Substitutions in a minibinder against acyl-CoA thioester hydrolase

The target was an acyl-CoA thioester hydrolase from Alphaproteobacteria.

Target sequence: MARSDFKFHVTKRVRYAEIDAQRVVFNSRYLEYFDIGITEYWRAAGVYDRWPDHSSPEFHVARAEVDYKVPILLDEEIDICVRASRVGKSSMTFLFELHGAGKDDLRASGQLINVHVAEAQGAPAPVPDEFLFLFEAFEARALRA

Starting binder sequence: SVEELAEELKSLSAEELLAKAKEVYDSGDEEKIDEFVAGMAAAMLKDILAGKKINGKLRKIYKEFYSRNSESGFEEALEKFR

Predicted complex (target, then binder):
């Protein structure tokens, strides 16, 4: 997996509140960065235009993984790279890389496995075709393997 | 482009779509398969956004690609459109 595999990113500046006692970004903040990235990625793919007012299909995070490679420092700008990787029956996997802004400068990588539910706190349900179509069109590739 | 391919796919007859699907499937070429699937997804998305019924031929071929059916699966999927 390389930065060139990602066609989408969000740039953000690291703030004082994100730094731990070792003066690097605290490990839990990386999941918040993934959330920032995936939110804007879904927006770019058209999810919120298709389902305004927070009416989009509901997903819950079933698994989150972060590999910490190089520390991120206060006041750095980072690129949060995001892409859909795979769609299962009820799940979608999103991959992430964090880089220094505008660079091939891998600081962390990871993934979120999201599970679709038909209603809040409900059982898993098949990913709606329309939701899948948005990401297959955006990524210009097949997502079900 | 994915948009150009989507428009092309929406204009195909059942026979033309069947032939295209078989060609892409038999090629084993991941890039061709990705393009074809993305084009079908974009075409069906255009129908949804326009408030139209999803193109039935495209929906069936799209499903057959993911069900991993034999070559006869494509023919069966389009039988009622031929």
């Amino acid at each position: 997996m390389a930065r060139s595999d990602f066609k989408f990113h969000v740039t953000k500046r690291v703030r004082y509140a994100e730094i731990d006692a070792q003066r690097v970004v605290f490990n839990s903040r990386y999941l918040e960065y993934f959330d920032i990235g995936i939110t804007e990625y879904w927006r770019a793919a058209g999810v919120y235009d298709r389902w305004p007012d927070h009416s989009s299909p509901e997903f819950h995070v079933a698994r989150a993984e972060v590999d910490y490679k190089v520390p991120i420092l206060l006041d750095e700008e980072i690129d949060i790279c995001v892409r859909a990787s795979r769609v299962g029956k009820s799940s979608m996997t999103f991959l992430f890389e964090l880089h220094g802004a505008g660079k091939d400068d891998l600081r962390a990588s990871g993934q979120l496995i999201n599970v679709h539910v038909a209603e809040a706190q409900g059982a898993p349900a098949p990913v709606p075709d329309e939701f899948l179509f948005l990401f297959e069109a955006f990524e210009a590739r097949a997502l079900r393997a | 482009s994915v948009e150009e391919l989507a428009e092309e796919l929406k204009s195909l007859s059942a026979e033309e779509l069947l032939a295209k699907a078989k060609e892409v499937y038999d090629s084993g070429d991941e890039e061709k398969i990705d393009e074809f699937v993305a084009g079908m997804a974009a075409a069906m998305l255009k129908d949804i956004l326009a408030g139209k019924k999803i193109n039935g031929k495209l929906r069936k071929i799209y499903k057959e690609f993911y069900s991993r059916n034999s070559e006869s699966g494509f023919e069966e999927a389009l039988e009622k459109f031929r």

All structures and binding effects here were computed rather than measured, so experiments might show otherwise.

Trial 1 made p.Tyr62Phe in the starting binder, the initial template (the best design so far). Tyr62, on binder helix 4, had rested against target Phe133 and Glu136 and hydrogen-bonded to the latter. The predicted effect on binding was a large impairment. No reliable complex emerged. Phenylalanine keeps the ring and lacks only the hydroxyl, suggesting that the hydrogen bond mattered.

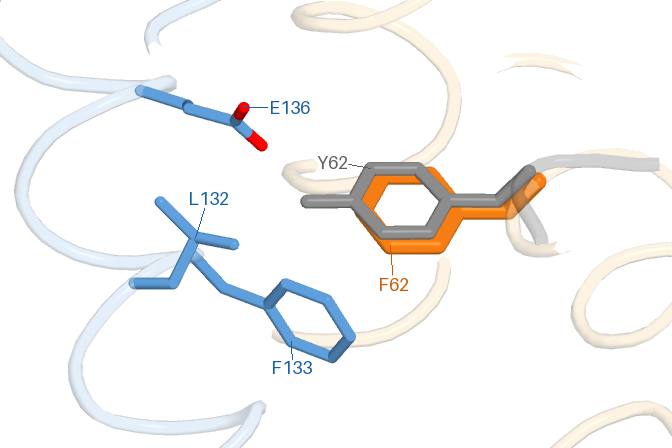
Binder p.Tyr62Phe laid onto the template's pose, with the old side chain gray, the new one orange, and target Leu132, Phe133 and Glu136 blue. The close-ups each come from a single predicted structure, whose polar contacts are dashed; the text counts only contacts that most of the models share.

Trial 2 tested p.Asp34Phe on binder helix 3, where the aspartate had touched target Arg141 and hydrogen-bonded to the backbone of Ala142. When it was introduced into the template, predicted binding weakened. The phenylalanine lay against both target residues, with a hydrogen bond between its backbone and that of Ala142, and binder Ala38 also reached Arg141. Extra packing may not have repaid the loss of a negative charge near target arginines.

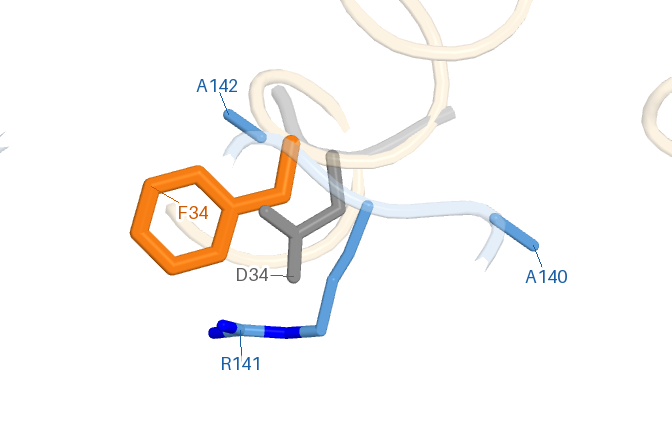
Binder p.Asp34Phe beside target Ala140, Arg141 and Ala142.

Trial 3 combined p.Val2Leu/p.Ala38Thr/p.Ile48Ala. Binder Val2 (helix 1) and Ala38 (helix 3) had touched target Ala140, while Ile48 (helix 3) had met target Glu130 and Phe133. The prediction classed this mutant as strongly affinity-reducing. Its placement was uncertain. Trimming Ile48 or crowding target Ala140 could have been responsible, but the substitutions were not separated.

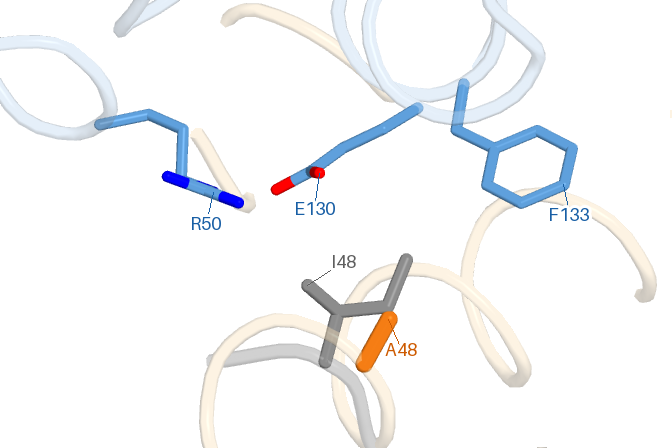
Binder p.Ile48Ala overlaid on the template's pose, near target Arg50, Glu130 and Phe133.

Trial 4 made p.Ala41Val/p.Ile48Phe/p.Tyr66Leu. On binder helix 3, Ala41 and Ile48 had shared target Phe133. Tyr66, on helix 4, had touched target Arg144 and hydrogen-bonded to Glu136 and the Leu143 backbone. In this variant, modelled recognition of the target was far poorer than in the template. No bound arrangement could be trusted. Added bulk around Phe133 and removal of the tyrosine hydroxyl were both plausible causes.

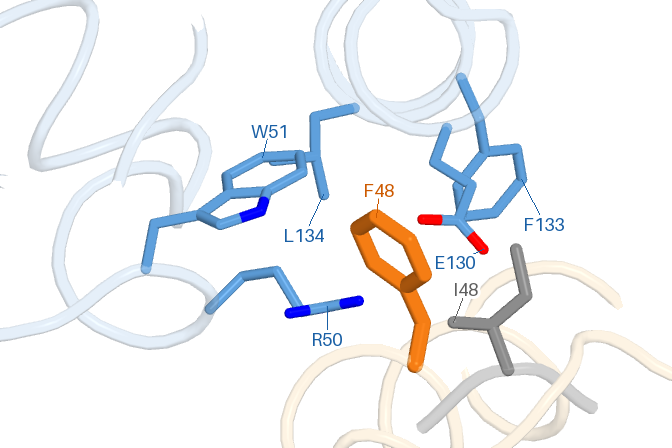
Binder p.Ile48Phe among target Arg50, Trp51, Glu130, Phe133 and Leu134.

Trial 5 tested p.Ile48Arg, replacing the binder's hydrophobic contact with target Glu130 and Phe133. The binder bearing it was predicted to engage the target less tightly than the template did. The arginine formed a salt bridge with Glu130 but left Phe133 and approached the positive charge of target Arg50. Binder Arg59 also lost its bridge to target Asp129. The new ion pair probably cost more than it supplied.

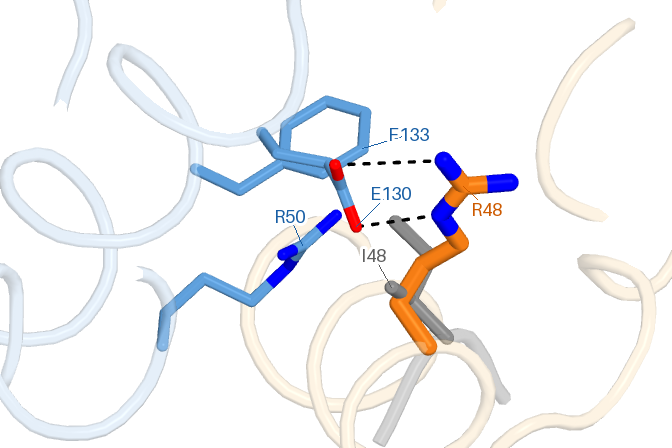
Binder p.Ile48Arg with target Arg50, Glu130 and Phe133.

Trial 6 made p.Tyr62Val at the binder tyrosine that had contacted target Phe133 and Glu136. The computed verdict was a probable impairment, and a large one. The complex could not be modelled confidently. Valine has neither ring nor hydroxyl, so the result fitted the inference from phenylalanine that the bond to Glu136 was important.

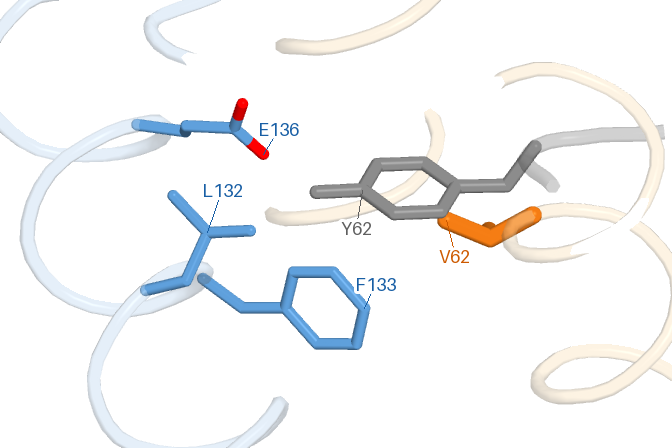
Binder p.Tyr62Val facing target Leu132, Phe133 and Glu136.

Trial 7 tested p.Tyr66Arg. This binder tyrosine had hydrogen-bonded to target Glu136 and the Leu143 backbone while leaning on Arg144. With arginine introduced, predicted binding improved, and the variant became the template. Arg66 kept the bond to Leu143 and formed a salt bridge with Glu136. Binder Glu30 gained a bridge to target Arg144, and binder Asp34 settled against target Ala142, their hydrogen bond now running between backbones. Arginine likely suited the site because it still donated hydrogen bonds while complementing the glutamate's charge.

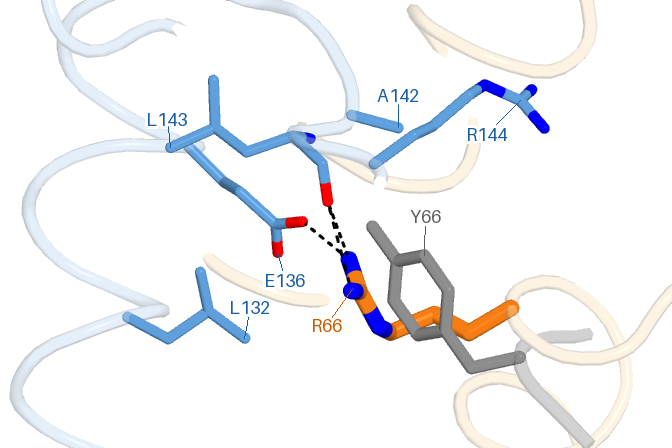
Binder p.Tyr66Arg with target Glu136, Ala142, Leu143 and Arg144.

Trial 8 added p.Met44Ile/p.Ile48Lys/p.Tyr62Lys to the template, now carrying Arg66. All three original residues had touched target Phe133, and Tyr62 had also bonded to target Glu136. The mutant's computed classification was sharply affinity-reducing. It yielded no dependable contacts. Two lysines would be expected to cover an aromatic ring poorly, although no single substitution could be blamed.

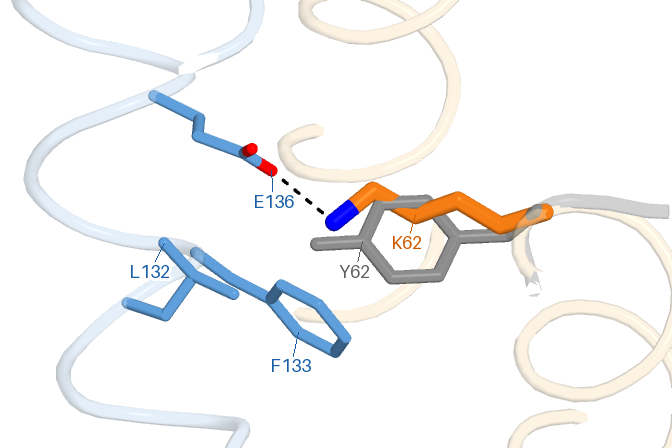
Binder p.Tyr62Lys near target Leu132, Phe133 and Glu136.

Trial 9 combined p.Ala14Glu/p.Ile48Leu/p.Ile54Lys. Binder Ala14, on helix 2, had made no steady target contact, Ile48 had met target Glu130 and Phe133, and the binder's loop residue Ile54 had grazed Phe133. Predicted recognition of the target was much poorer than in the template. Leu48 retained only Glu130, while neither Glu14 nor Lys54 held a steady contact. Reduced coverage of Phe133 was a plausible explanation.

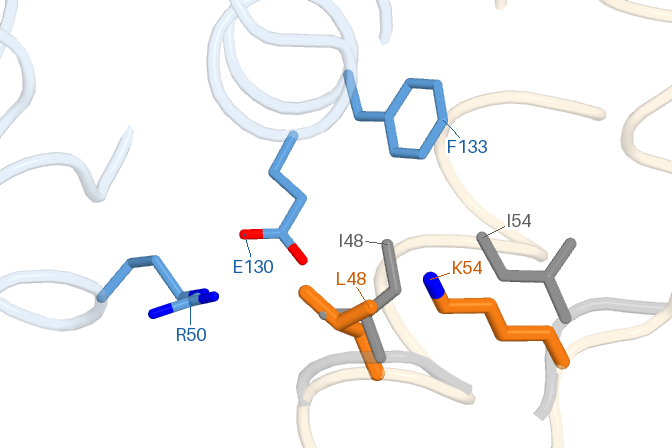
Binder p.Ile48Leu/p.Ile54Lys with target Arg50, Glu130 and Phe133.

Trial 10 made p.Val37Phe/p.Ala41Arg/p.Ile54Val. Binder Val37, on helix 3, had rested on target Ala142, while Ala41 and, marginally, Ile54 had met target Phe133. This binder was expected to engage the target far less tightly than the template. No convincing complex was obtained. Two much larger side chains on helix 3 may have held it away from the target.

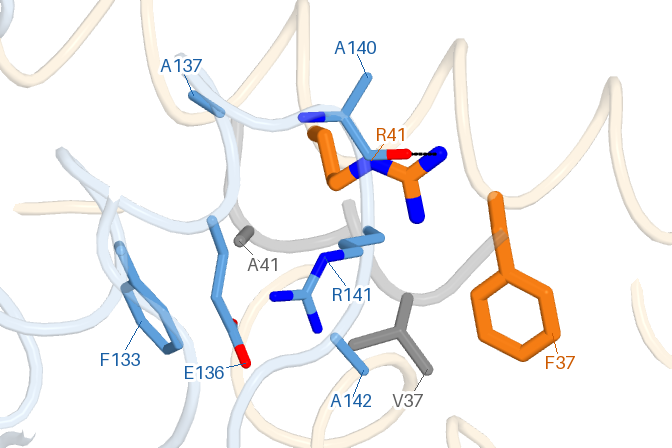
Binder p.Val37Phe/p.Ala41Arg opposite target Phe133, Glu136, Ala137, Ala140 and Ala142.

Trial 11 tested p.Val2Ala/p.Val37Ala/p.Ile48Val. The binder's two valines had touched target Ala140 and Ala142, respectively, and its isoleucine had touched Glu130 and Phe133. The prediction pointed to a severe impairment. The binding geometry was unresolved. Each substitution removed carbon from a contact, so together they may have left the interface too loosely packed.

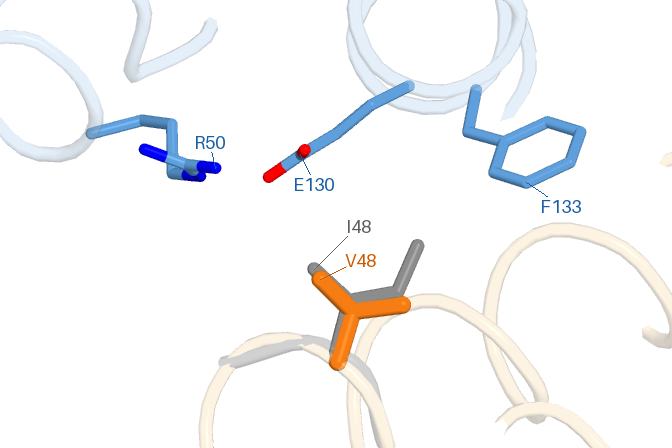
Binder p.Ile48Val superimposed on the template's pose, beside target Arg50, Glu130 and Phe133.

Trial 12 made p.Glu35Asp on binder helix 3, where the glutamate had only brushed target Ala140. When it entered the template, modelled binding weakened greatly. The variant had no reliable placement, and so slight a contact did not explain the result. Aspartate's lower tendency to form helices was one possibility.

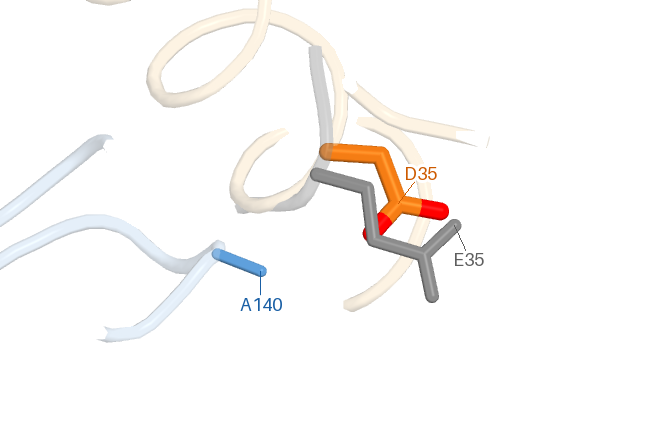
Binder p.Glu35Asp near target Ala140.

Trial 13 combined p.Ile33Val/p.Glu35Asp/p.Val37Ala, all on binder helix 3. Ile33 had skimmed target Arg144, Glu35 had skimmed Ala140, and Val37 had sat against Ala142. The mutant was classed as markedly affinity-reducing in the prediction. Its contacts could not be assigned. Since p.Glu35Asp had caused a large predicted loss alone, the trial said little about the other two substitutions.

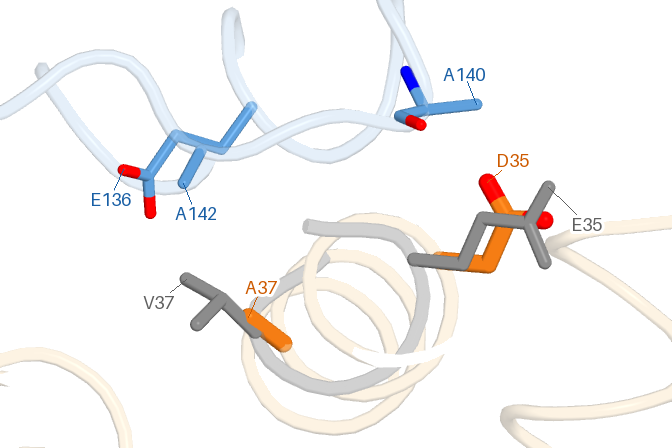
Binder p.Glu35Asp/p.Val37Ala with target Glu136, Ala140 and Ala142.

Trial 14 tested p.Asp34Ile. In the template, this aspartate had touched target Arg141 and Ala142, shared a backbone hydrogen bond with Ala142 and formed a salt bridge with Arg144. The variant's computed recognition of the target fell far below the template's. No trustworthy complex resulted. Loss of the charge may have contributed, as may a branched hydrophobic side chain in polar surroundings.

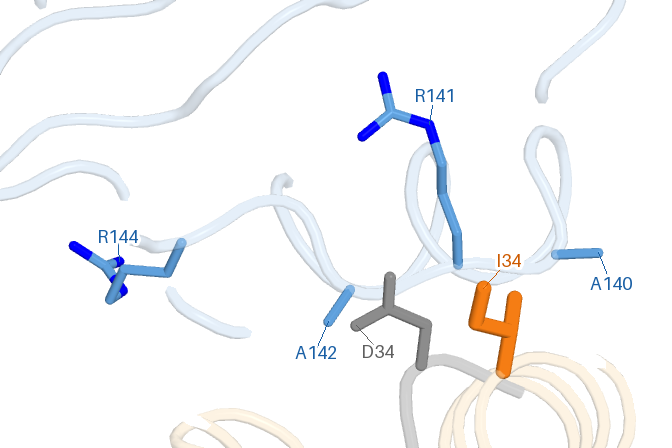
Binder p.Asp34Ile among target Ala140, Arg141, Ala142 and Arg144.

Trial 15 made p.Asp34Glu/p.Ala38Met/p.Arg66Leu. Binder Asp34 had contacted target Arg141, Ala142 and Arg144, and binder Ala38 had touched target Ala140 and Arg141. Binder Arg66 had bonded to target Glu136 and Leu143. The resulting binder was predicted to hold the target much less tightly than the template did. Its position remained uncertain. Leucine could not reproduce the polar bonds of Arg66, though the longer side chains at 34 and 38 might also have interfered.

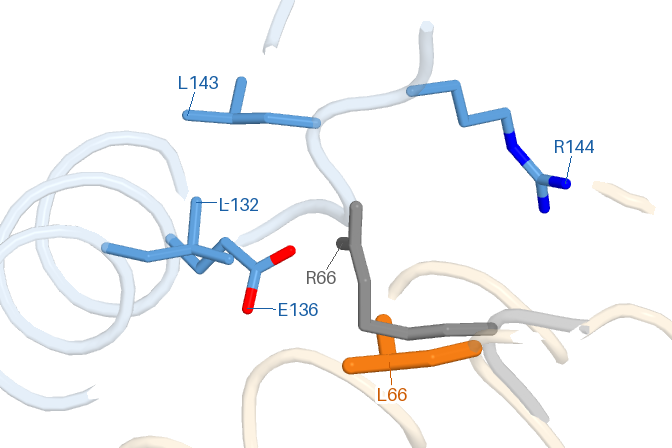
Binder p.Arg66Leu laid onto the template's pose, with target Leu132, Glu136, Leu143 and Arg144.

Trial 16 tested p.Glu35Ile/p.Ile48His/p.Ile54Thr. Binder Ile48 had lain against target Glu130 and Phe133, while Glu35 and Ile54 had lightly touched target Ala140 and Phe133, respectively. A large impairment was the predicted outcome. No well-defined complex emerged. More polar residues at 48 and 54 may have eroded the hydrophobic surroundings of Phe133.

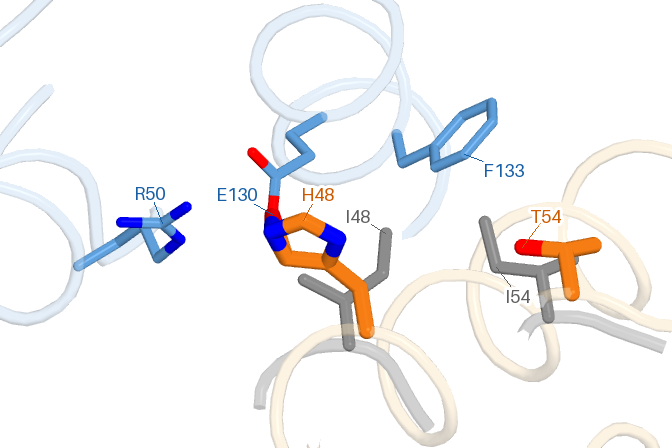
Binder p.Ile48His/p.Ile54Thr near target Arg50, Glu130 and Phe133.

Trial 17 combined p.Asp34Gln/p.Leu45Ala/p.Ile48Leu on binder helix 3. Asp34 had contacted target Arg141, Ala142 and Arg144, Leu45 had touched target Phe133 and Leu134, and Ile48 had met target Glu130 and Phe133. When these substitutions were introduced, predicted binding improved, and all three were kept. Gln34 touched only Ala142 and Ala45 only Phe133, but Leu48 reached target Arg50, Glu130, Phe133 and Leu134. Binder Leu49 gained target Gly46 and Leu134, and binder Ala41 gained target Glu136. Binder Glu30 lost its bridge to target Arg144, and binder Ala38 left target Ala140.

The smaller residue at 45 may have let Leu48 and Leu49 settle closer to the target. That would fit the narrower reach of Leu48 in trial 9, where Leu45 remained, but other substitutions differed too and none was isolated.

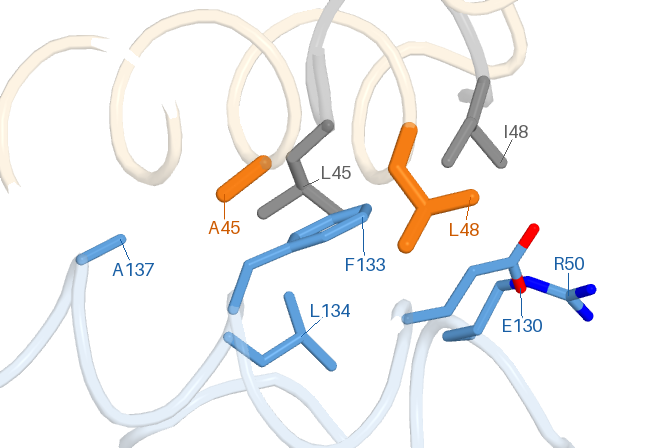
Binder p.Leu45Ala/p.Ile48Leu with target Arg50, Glu130, Phe133, Leu134 and Ala137.

The best design overall carried p.Asp34Gln/p.Leu45Ala/p.Ile48Leu/p.Tyr66Arg. It was predicted to bind far better than the starting binder, and its interface was modelled with confidence.

Final binder sequence: SVEELAEELKSLSAEELLAKAKEVYDSGDEEKIQEFVAGMAAAMAKDLLAGKKINGKLRKIYKEFRSRNSESGFEEALEKFR

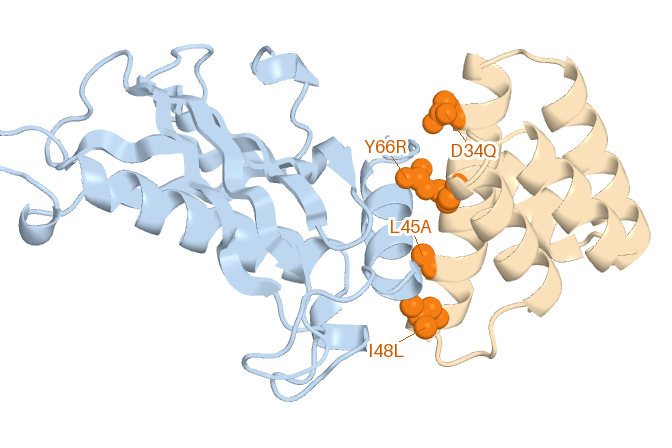
The whole final complex, with the target pale blue, the binder pale orange and the side chains that differ from the start as orange spheres.

The predictions favored a hydrophobic cradle for target Phe133, built from binder Ala41, Met44, Ala45, Leu48, Ile54 and Tyr62, with Leu48 and Leu49 extending onto target Leu134. Around it they favored matched polar groups: tyrosine at binder position 62 and arginine at 66, both bonding to target Glu136. Binder Arg59 and Lys63, never varied, supplied positive charge to the acidic patch of target Asp129 and Glu130. Along the target loop from Ala140 to Ala142, the best design kept compact Val2, Val37 and Ala38, though these were changed only in combinations. Binder position 34 appeared to prefer a polar residue, which did not have to be charged.

The predictions disfavored removing the binder's Tyr62 hydroxyl, or placing phenylalanine or isoleucine at 34, aspartate at 35 or arginine at 48. Combinations that enlarged 38 or 41, shrank 37 or 48, or put polar residues around target Phe133 also fared poorly. Leucine at 48 was favored only in the company of Ala45 and Gln34, so the predictions supported keeping those three together.